Fitting a minibinder to a charged surface

Charged protein surfaces are awkward to bind. Water already suits their side chains well, so a binder has to replace each water contact with something comparable while finding some nonpolar surface to cover. The site here, on an Ig-like domain-containing protein, mixes arginines and acidic residues along a helical stretch, with hydrophobic strand residues nearby.

Target sequence: MLTSTTPEDLAAAGQDGTYRCWATAYPLHETSSIPLGAHDATSPRLALRWLRERTRNVTDQLDMAYAQPGRYWLRDETEHERALAYLTTSTAYQLTLHDENTRYVLVAYPPGVTS

The starting binder, 94 residues long: DEEANIVKVTLFFEGLEPGRKYRVRVFIDKDGSESQTEGMLLPRSRSGRFSFDVQRGSDARIVIRRLDEDRVLNEVTLRDVEADELEVVVRARN

This is the structural model for those sequences.
Amino acid sequence: MLTSTTPEDLAAAGQDGTYRCWATAYPLHETSSIPLGAHDATSPRLALRWLRERTRNVTDQLDMAYAQPGRYWLRDETEHERALAYLTTSTAYQLTLHDENTRYVLVAYPPGVTS
Amino acid sequence: DEEANIVKVTLFFEGLEPGRKYRVRVFIDKDGSESQTEGMLLPRSRSGRFSFDVQRGSDARIVIRRLDEDRVLNEVTLRDVEADELEVVVRARN
Repeated sequence: MLTSTTPEDLAAAGQDGTYRCWATAYPLHETSSIPLGAHDATSPRLALRWLRERTRNVTDQLDMAYAQPGRYWLRDETEHERALAYLTTSTAYQLTLHDENTRYVLVAYPPGVTS
Repeated sequence: DEEANIVKVTLFFEGLEPGRKYRVRVFIDKDGSESQTEGMLLPRSRSGRFSFDVQRGSDARIVIRRLDEDRVLNEVTLRDVEADELEVVVRARN
């Protein structure tokens, strides 16, 4: 289930020119999720900054092998430019990290998202 | 762009119990304007790291709590945060 994207989160996203950011952990052996924080950013650059901050926080807690995708993402300036382009053109950006027993989903949701 | 007025604060937690879940809450005040941010620590060792941004000149009150106990493990207050980056050690009280 997408507990990180509740009806209330979706209803708030895309309003007031804000970039809604959030992160959620989904343990594989549990039905509930664990919220890792949320933030309303005023620009695509600030939304990306929040995403990088939370990706770093999650990545620092992972075992070395599982941490590599997050560490690569944090250094990948081309991917960060791509994320900014998504947010600037009203396209949500998401990344997913894993460890052995948990999936971590991080989202930045721009104002004016369309299908 | 407001990035020039942002301080990155990195918290280094010590004394954590591996396998326990912790909640970190940060209460931020800048000239009477209050906000907060939060996160969770799921440490695999006795140490943990959590970072967050604040505006220069903010006060921040940091609270760490173990999720399976209704008890604050430590509380740290930072005042008038000014550096480009600030590193703080927070010891979890056993």

All structures and rankings here come from computation, and none has been checked by experiment. Each trial alters the template, meaning the best design so far, and is compared with it.

Trial 1 makes the edit R49N in the binder, removing an arginine on its fourth strand that forms a salt bridge with the target's D60. The edit is predicted to be damaging, and the variant has no reliable docked position. Asparagine is short and neutral, so it probably cannot replace that charge pair.

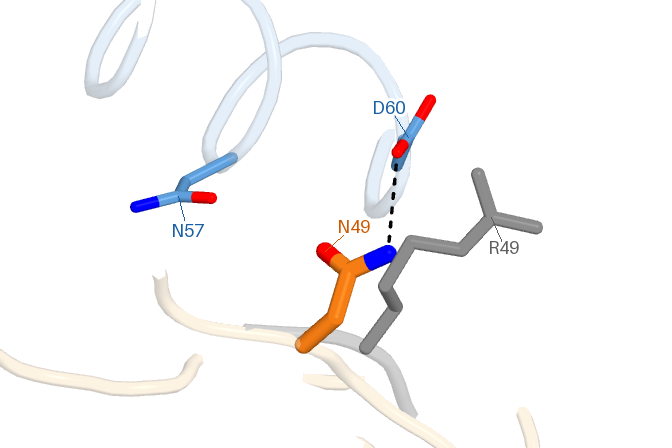
R49N beside target N57 and D60, with the old side chain gray, the new one orange and target residues blue, as in every close-up. Dashes in these pictures mark polar contacts in a single prediction; a bond that most other predictions lack is treated as absent in the text.

Trial 2, I6D, changes a first-strand isoleucine that lies against the target's own R49. The result is a predicted loss, with the binder's placement uncertain. An acid might seem a natural partner for arginine, but arginine also has a nonpolar stem, and covering it may be this position's job.

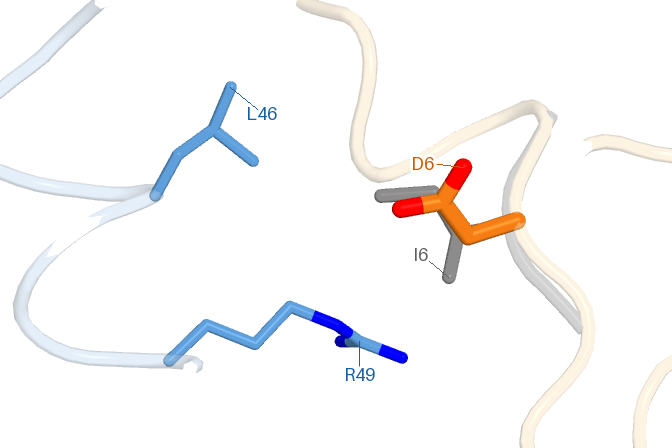
I6D, overlaid on the earlier design's pose, near target L46 and R49.

Trial 3 tries I6L at the same contact. This variant ranks higher and becomes the template. Leucine still lies against target R49, and binder K8 no longer sits close to the like-charged target R56. Leucine may fit a little differently while preserving the nonpolar cover that aspartate lacks.

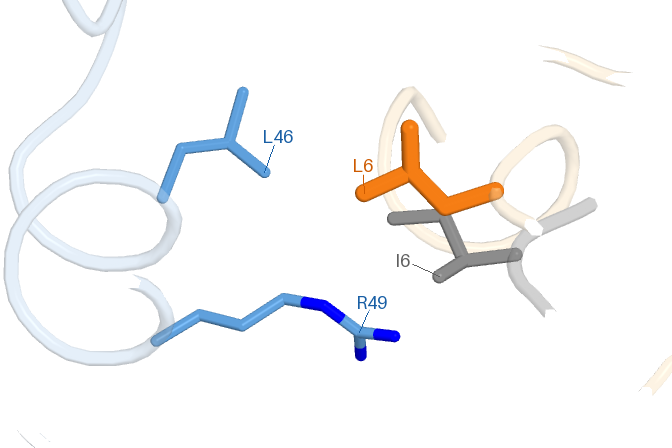
I6L with target L46 and R49.

Trial 4 is R44H, in a binder loop. The arginine hydrogen-bonds to the backbone of target Q61, rests against L62 and D63, and forms a salt bridge with D63. Histidine is predicted to be tolerated, and the template stays. It keeps the Q61 bond and L62 contact without the salt bridge, suggesting that the pairing with D63 is dispensable.

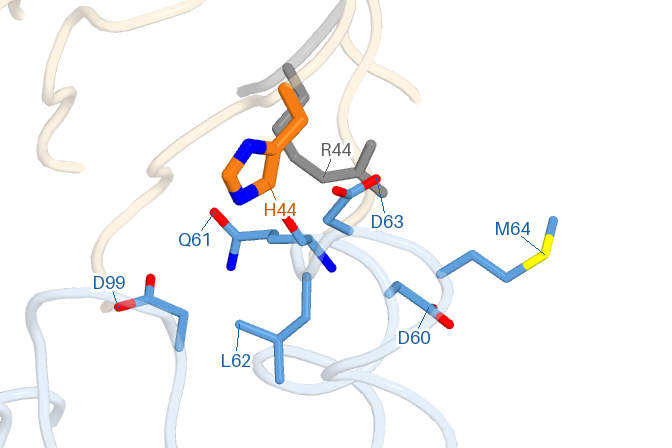
R44H among target D60, Q61, L62, D63, M64 and D99.

In trial 5, F50E replaces a fourth-strand phenylalanine that leans on target R54 and N57. The design ranks lower, and its pose is unresolved. As at position 6, an acid facing an arginine seems a poor substitute for a broad nonpolar surface.

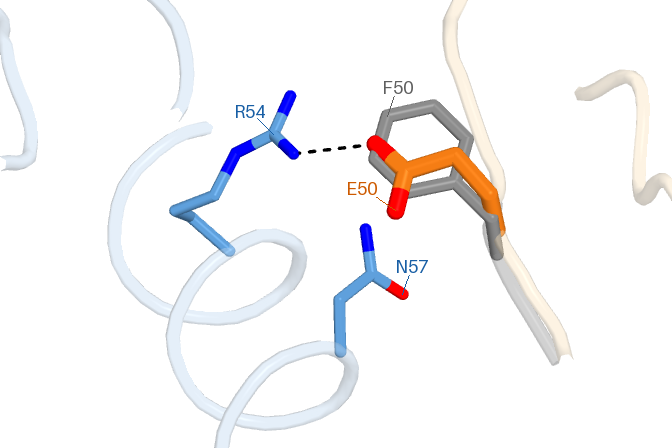
F50E next to target R54 and N57.

Trial 6 combines M40R, L42A and D53N. On the binder's third strand, M40 contacts target I34 and L36, L42 contacts Y104, and both make backbone hydrogen bonds to Q61. Binder D53 forms a salt bridge with target R49. A large predicted loss follows, with no dependable pose. Removing hydrophobic surface and a charge pair could both hurt, but the edits cannot be judged separately.

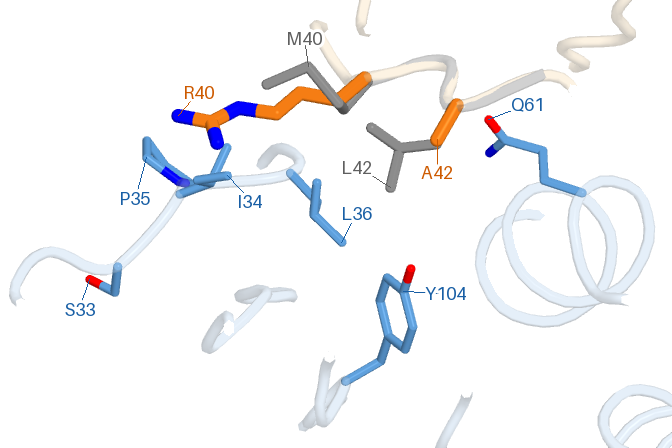
M40R and L42A, overlaid on the earlier design's pose, with target S33 through L36, Q61 and Y104.

Trial 7, E38R, reverses the charge of a third-strand residue that makes a backbone hydrogen bond to target R54. It is predicted to be damaging. That bond survives, but binder E2 loses contact with target L46, and binder F50 with N57. Extra positive charge may be unwelcome near the arginine-rich helix.

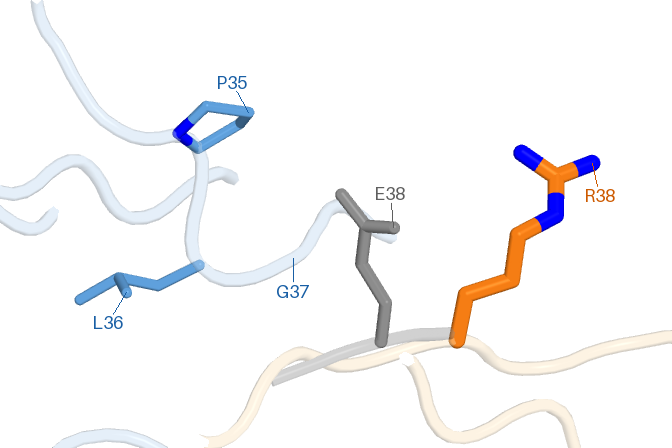
E38R alongside target P35, L36 and G37.

Trial 8 changes the methionine covering target I34 and L36 on its own, with M40D. The variant ranks lower and cannot be placed with confidence. Burying aspartate against those hydrocarbon side chains would probably cost it water and offer no partner in return.

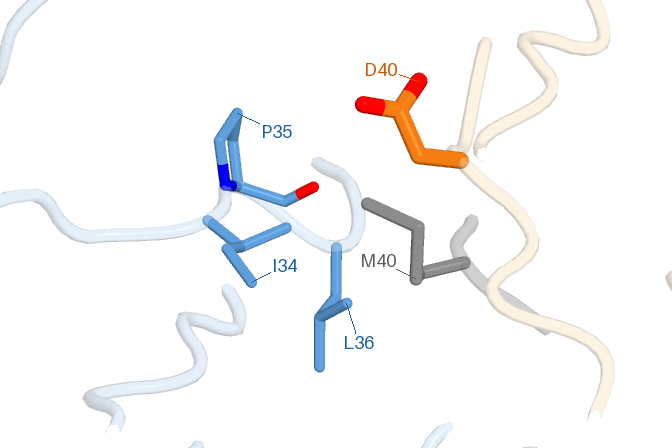
M40D facing target I34, P35 and L36.

Trial 9 makes K21R on the binder's second strand, where lysine only grazes target I34. This brings a predicted gain, and the edit is kept. Arginine settles against I34 and forms a salt bridge with target E30. Its longer reach and flat charged tip plausibly let it serve both neighbors.

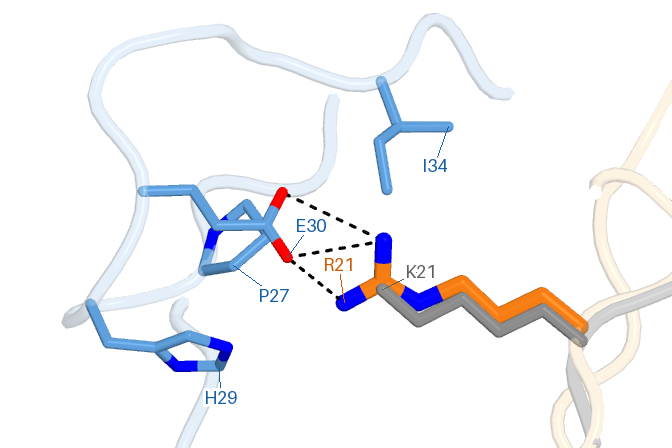
K21R with target P27, H29, E30 and I34.

Trial 10 puts a smaller side chain over target I34 and L36, with M40V. The edit is predicted to be advantageous and enters the template. Valine keeps both hydrophobic contacts, although the backbone bond to Q61 goes. It is nonpolar, unlike the aspartate and arginine tried here, and its branched shape suits a strand, which may explain its edge over flexible methionine.

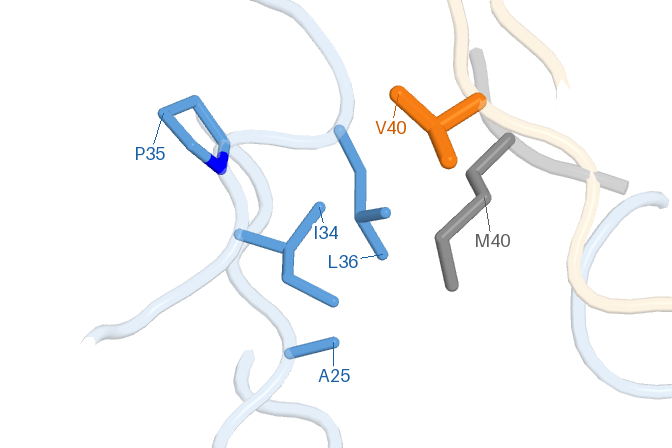
M40V against target A25, I34, P35 and L36.

Trial 11 changes the end of the third strand and the following loop with P43A, R44K and S45K. Binder P43 brushes target Q61, and S45 has no lasting contact. Binder R44 lies along Q61, L62 and D63 and pairs with the acids D63 and E100. The predicted gain is large, and all three edits carry forward.

A43 still only brushes Q61. K44 forms a salt bridge with target D99 and hydrogen-bonds to N101 and Y104, while K45 bonds to the backbone of D60 and L62. Both lysines make backbone hydrogen bonds to Q61. Elsewhere, binder V40 gains a backbone-to-backbone bond with target L36, while binder R49 trades its D60 salt bridge for a backbone bond. The whole segment seems to sit better, though no single edit can claim the credit.

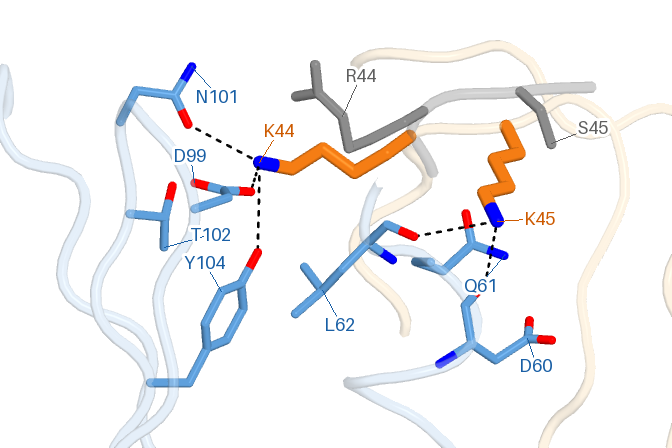
R44K and S45K among target D60, Q61, L62, D99, N101, T102 and Y104.

Trial 12, L42F, enlarges a binder leucine that now touches target I34 and L36. The design ranks lower. Phenylalanine contacts I34 and Y104 but leaves L36, so the rigid ring may fit this hydrophobic patch less neatly.

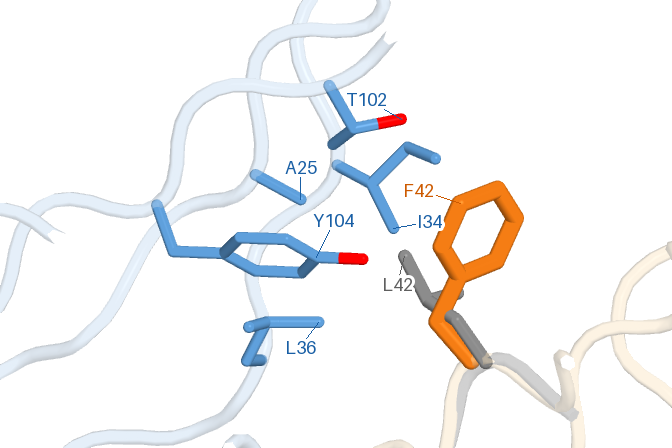
L42F with target A25, I34, L36, T102 and Y104.

Trial 13 groups F50Y, V89A and A92P. Binder F50 rests on target R54 and N57, while the other two positions, near the C terminus, have no steady target contact. The ranking is essentially unchanged, and the template stands. Tyrosine keeps the N57 contact without R54, and the other new residues stay off the interface. Retaining a ring at position 50 may be why this set is accommodated.

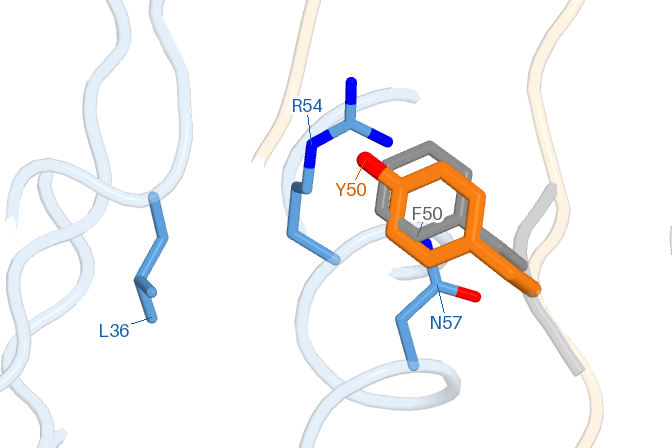
F50Y near target L36, R54 and N57.

Trial 14 is E2A, in the binder's N-terminal loop, where glutamate hydrogen-bonds to target S43 and touches L46. It is predicted to be tolerated but is not adopted. Alanine keeps the L46 contact alone, so the bond to S43 probably adds little.

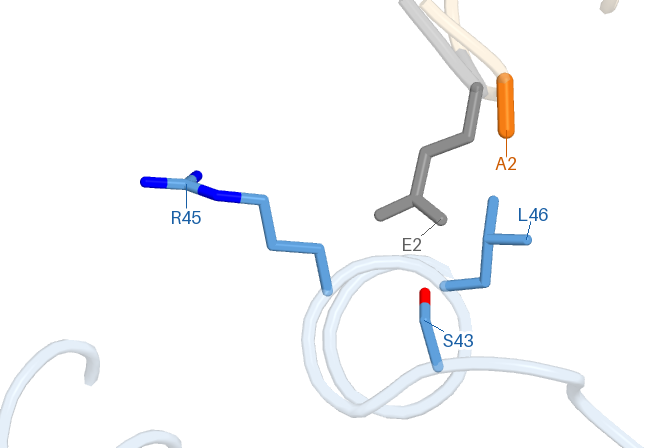
E2A beside target S43, R45 and L46.

Trial 15 brings together K8L, T10D and F50Y. On the binder's first strand, K8 skims target R49 and E53 and T10 makes no steady contact, while F50 still leans on R54 and N57. The combination is predicted to be advantageous and becomes the template. L8 rests against target E53, Y50 against R54, and D10 has no lasting partner. Added nonpolar contact and less positive charge near the target's arginines could both help. F50Y also appeared in a neutral set, which hints at the first-strand edits without isolating either.

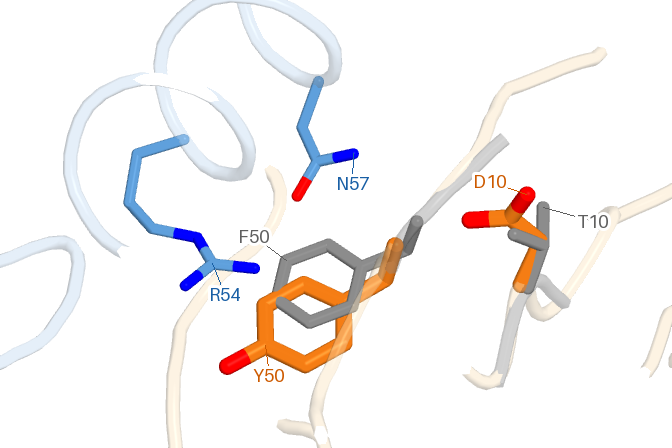
F50Y and T10D, shown with target R54 and N57.

Trial 16, A43E, adds an acid at a binder position that only lightly meets target Q61. The variant ranks far lower. Glutamate makes no more contact than alanine did, but neighboring K44 loses its bonds to target Q61 and N101 and gains a salt bridge with E100. The new charge may disturb the loop's fit in this acidic part of the target.

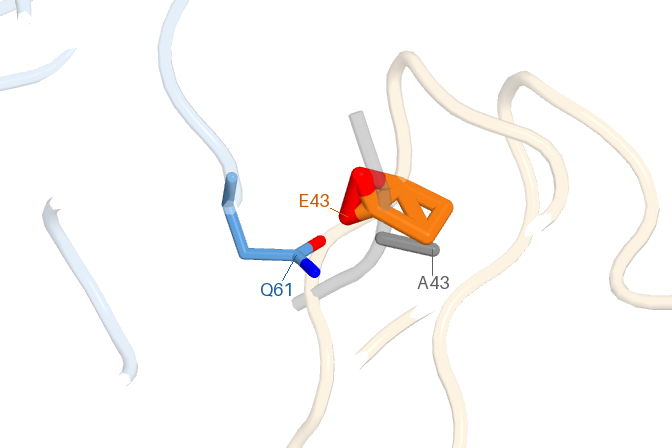
A43E next to target Q61.

Trial 17 combines L8I, R49A and D53S. Binder L8 touches target E53, and binder D53 pairs with target R49. Binder R49 lies along target R56 and D60, again forming a salt bridge with D60. The outcome is a predicted loss. I8 shifts to target R49, A49 keeps only a backbone bond to N57, and S53 hydrogen-bonds to target R49 and E53. Binder D10 picks up a salt bridge with R56, which apparently does not offset the lost ones, though the edits' shares are unknown.

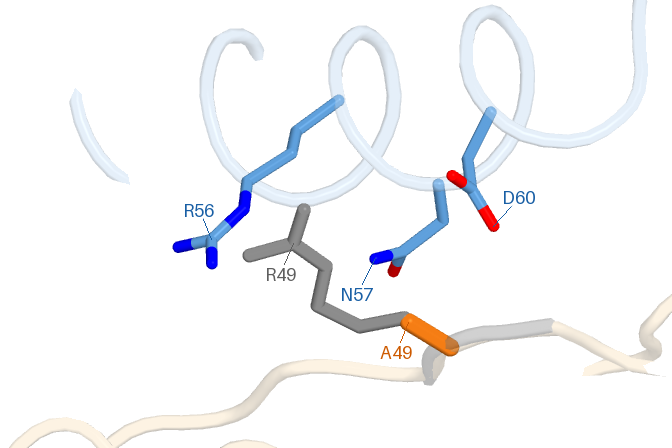
R49A with target R56, N57 and D60.

Trial 18 makes L8F, E38I and D53Y. Binder L8 rests on target E53, E38 grazes G37 and A38, and D53 has its salt bridge with target R49. The set is predicted to be severely damaging. F8 still touches E53, and I38 remains marginal. Y53 lies against target R49 without the charge pair, while binder E3 and L6 lose contact with that arginine. Added bulk and the removal of acids may together unsettle this region.

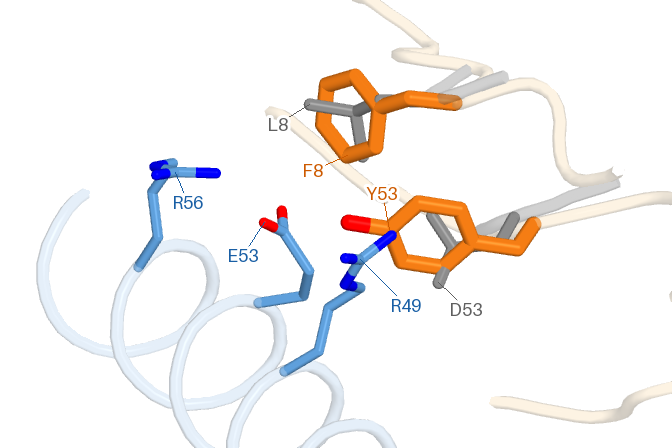
D53Y and L8F around target R49, E53 and R56.

The best design overall comes from trial 15. It carries I6L, K8L, T10D, K21R, M40V, P43A, R44K, S45K and F50Y, ranks far higher than the start, and has a confidently predicted interface.

Final sequence: DEEANLVLVDLFFEGLEPGRRYRVRVFIDKDGSESQTEGVLLAKKRSGRYSFDVQRGSDARIVIRRLDEDRVLNEVTLRDVEADELEVVVRARN

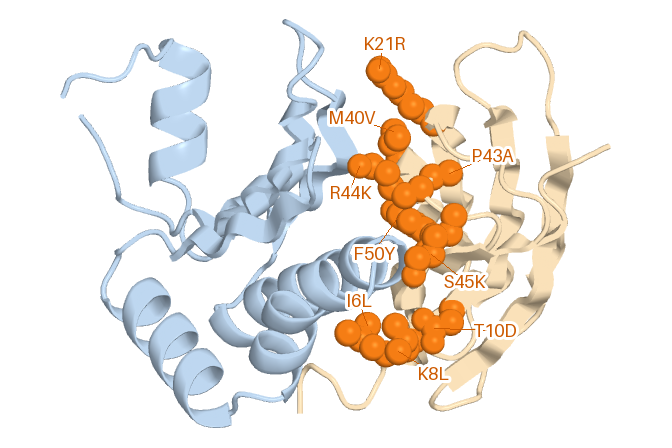
The whole final complex, with the target pale blue, the binder pale orange and side chains that differ from the start as orange spheres.

Along this target's helix, the predictions favor nonpolar cover interleaved with specific charge pairs. That means leucine at binder position 6 against target R49, an aromatic ring at 50 against R54, and arginine at 49 facing D60. Leucine at 8 and aspartate at 53 also belong to the favored pattern, though neither is tested alone. Over target I34 and L36, the predictions favor modest aliphatic side chains, valine at 40 and leucine at 42, with arginine at 21 reaching to E30. Around target Q61 and D99, they favor alanine at 43 and lysines at 44 and 45 as a group.

The predictions argue against acids at binder positions 6, 40, 43 and 50, arginine at 38, phenylalanine at 42, and shortening the arginine at 49. On this surface, a nearby target arginine is not by itself a reason to add an acid, since its stem and flat face also offer surface to cover.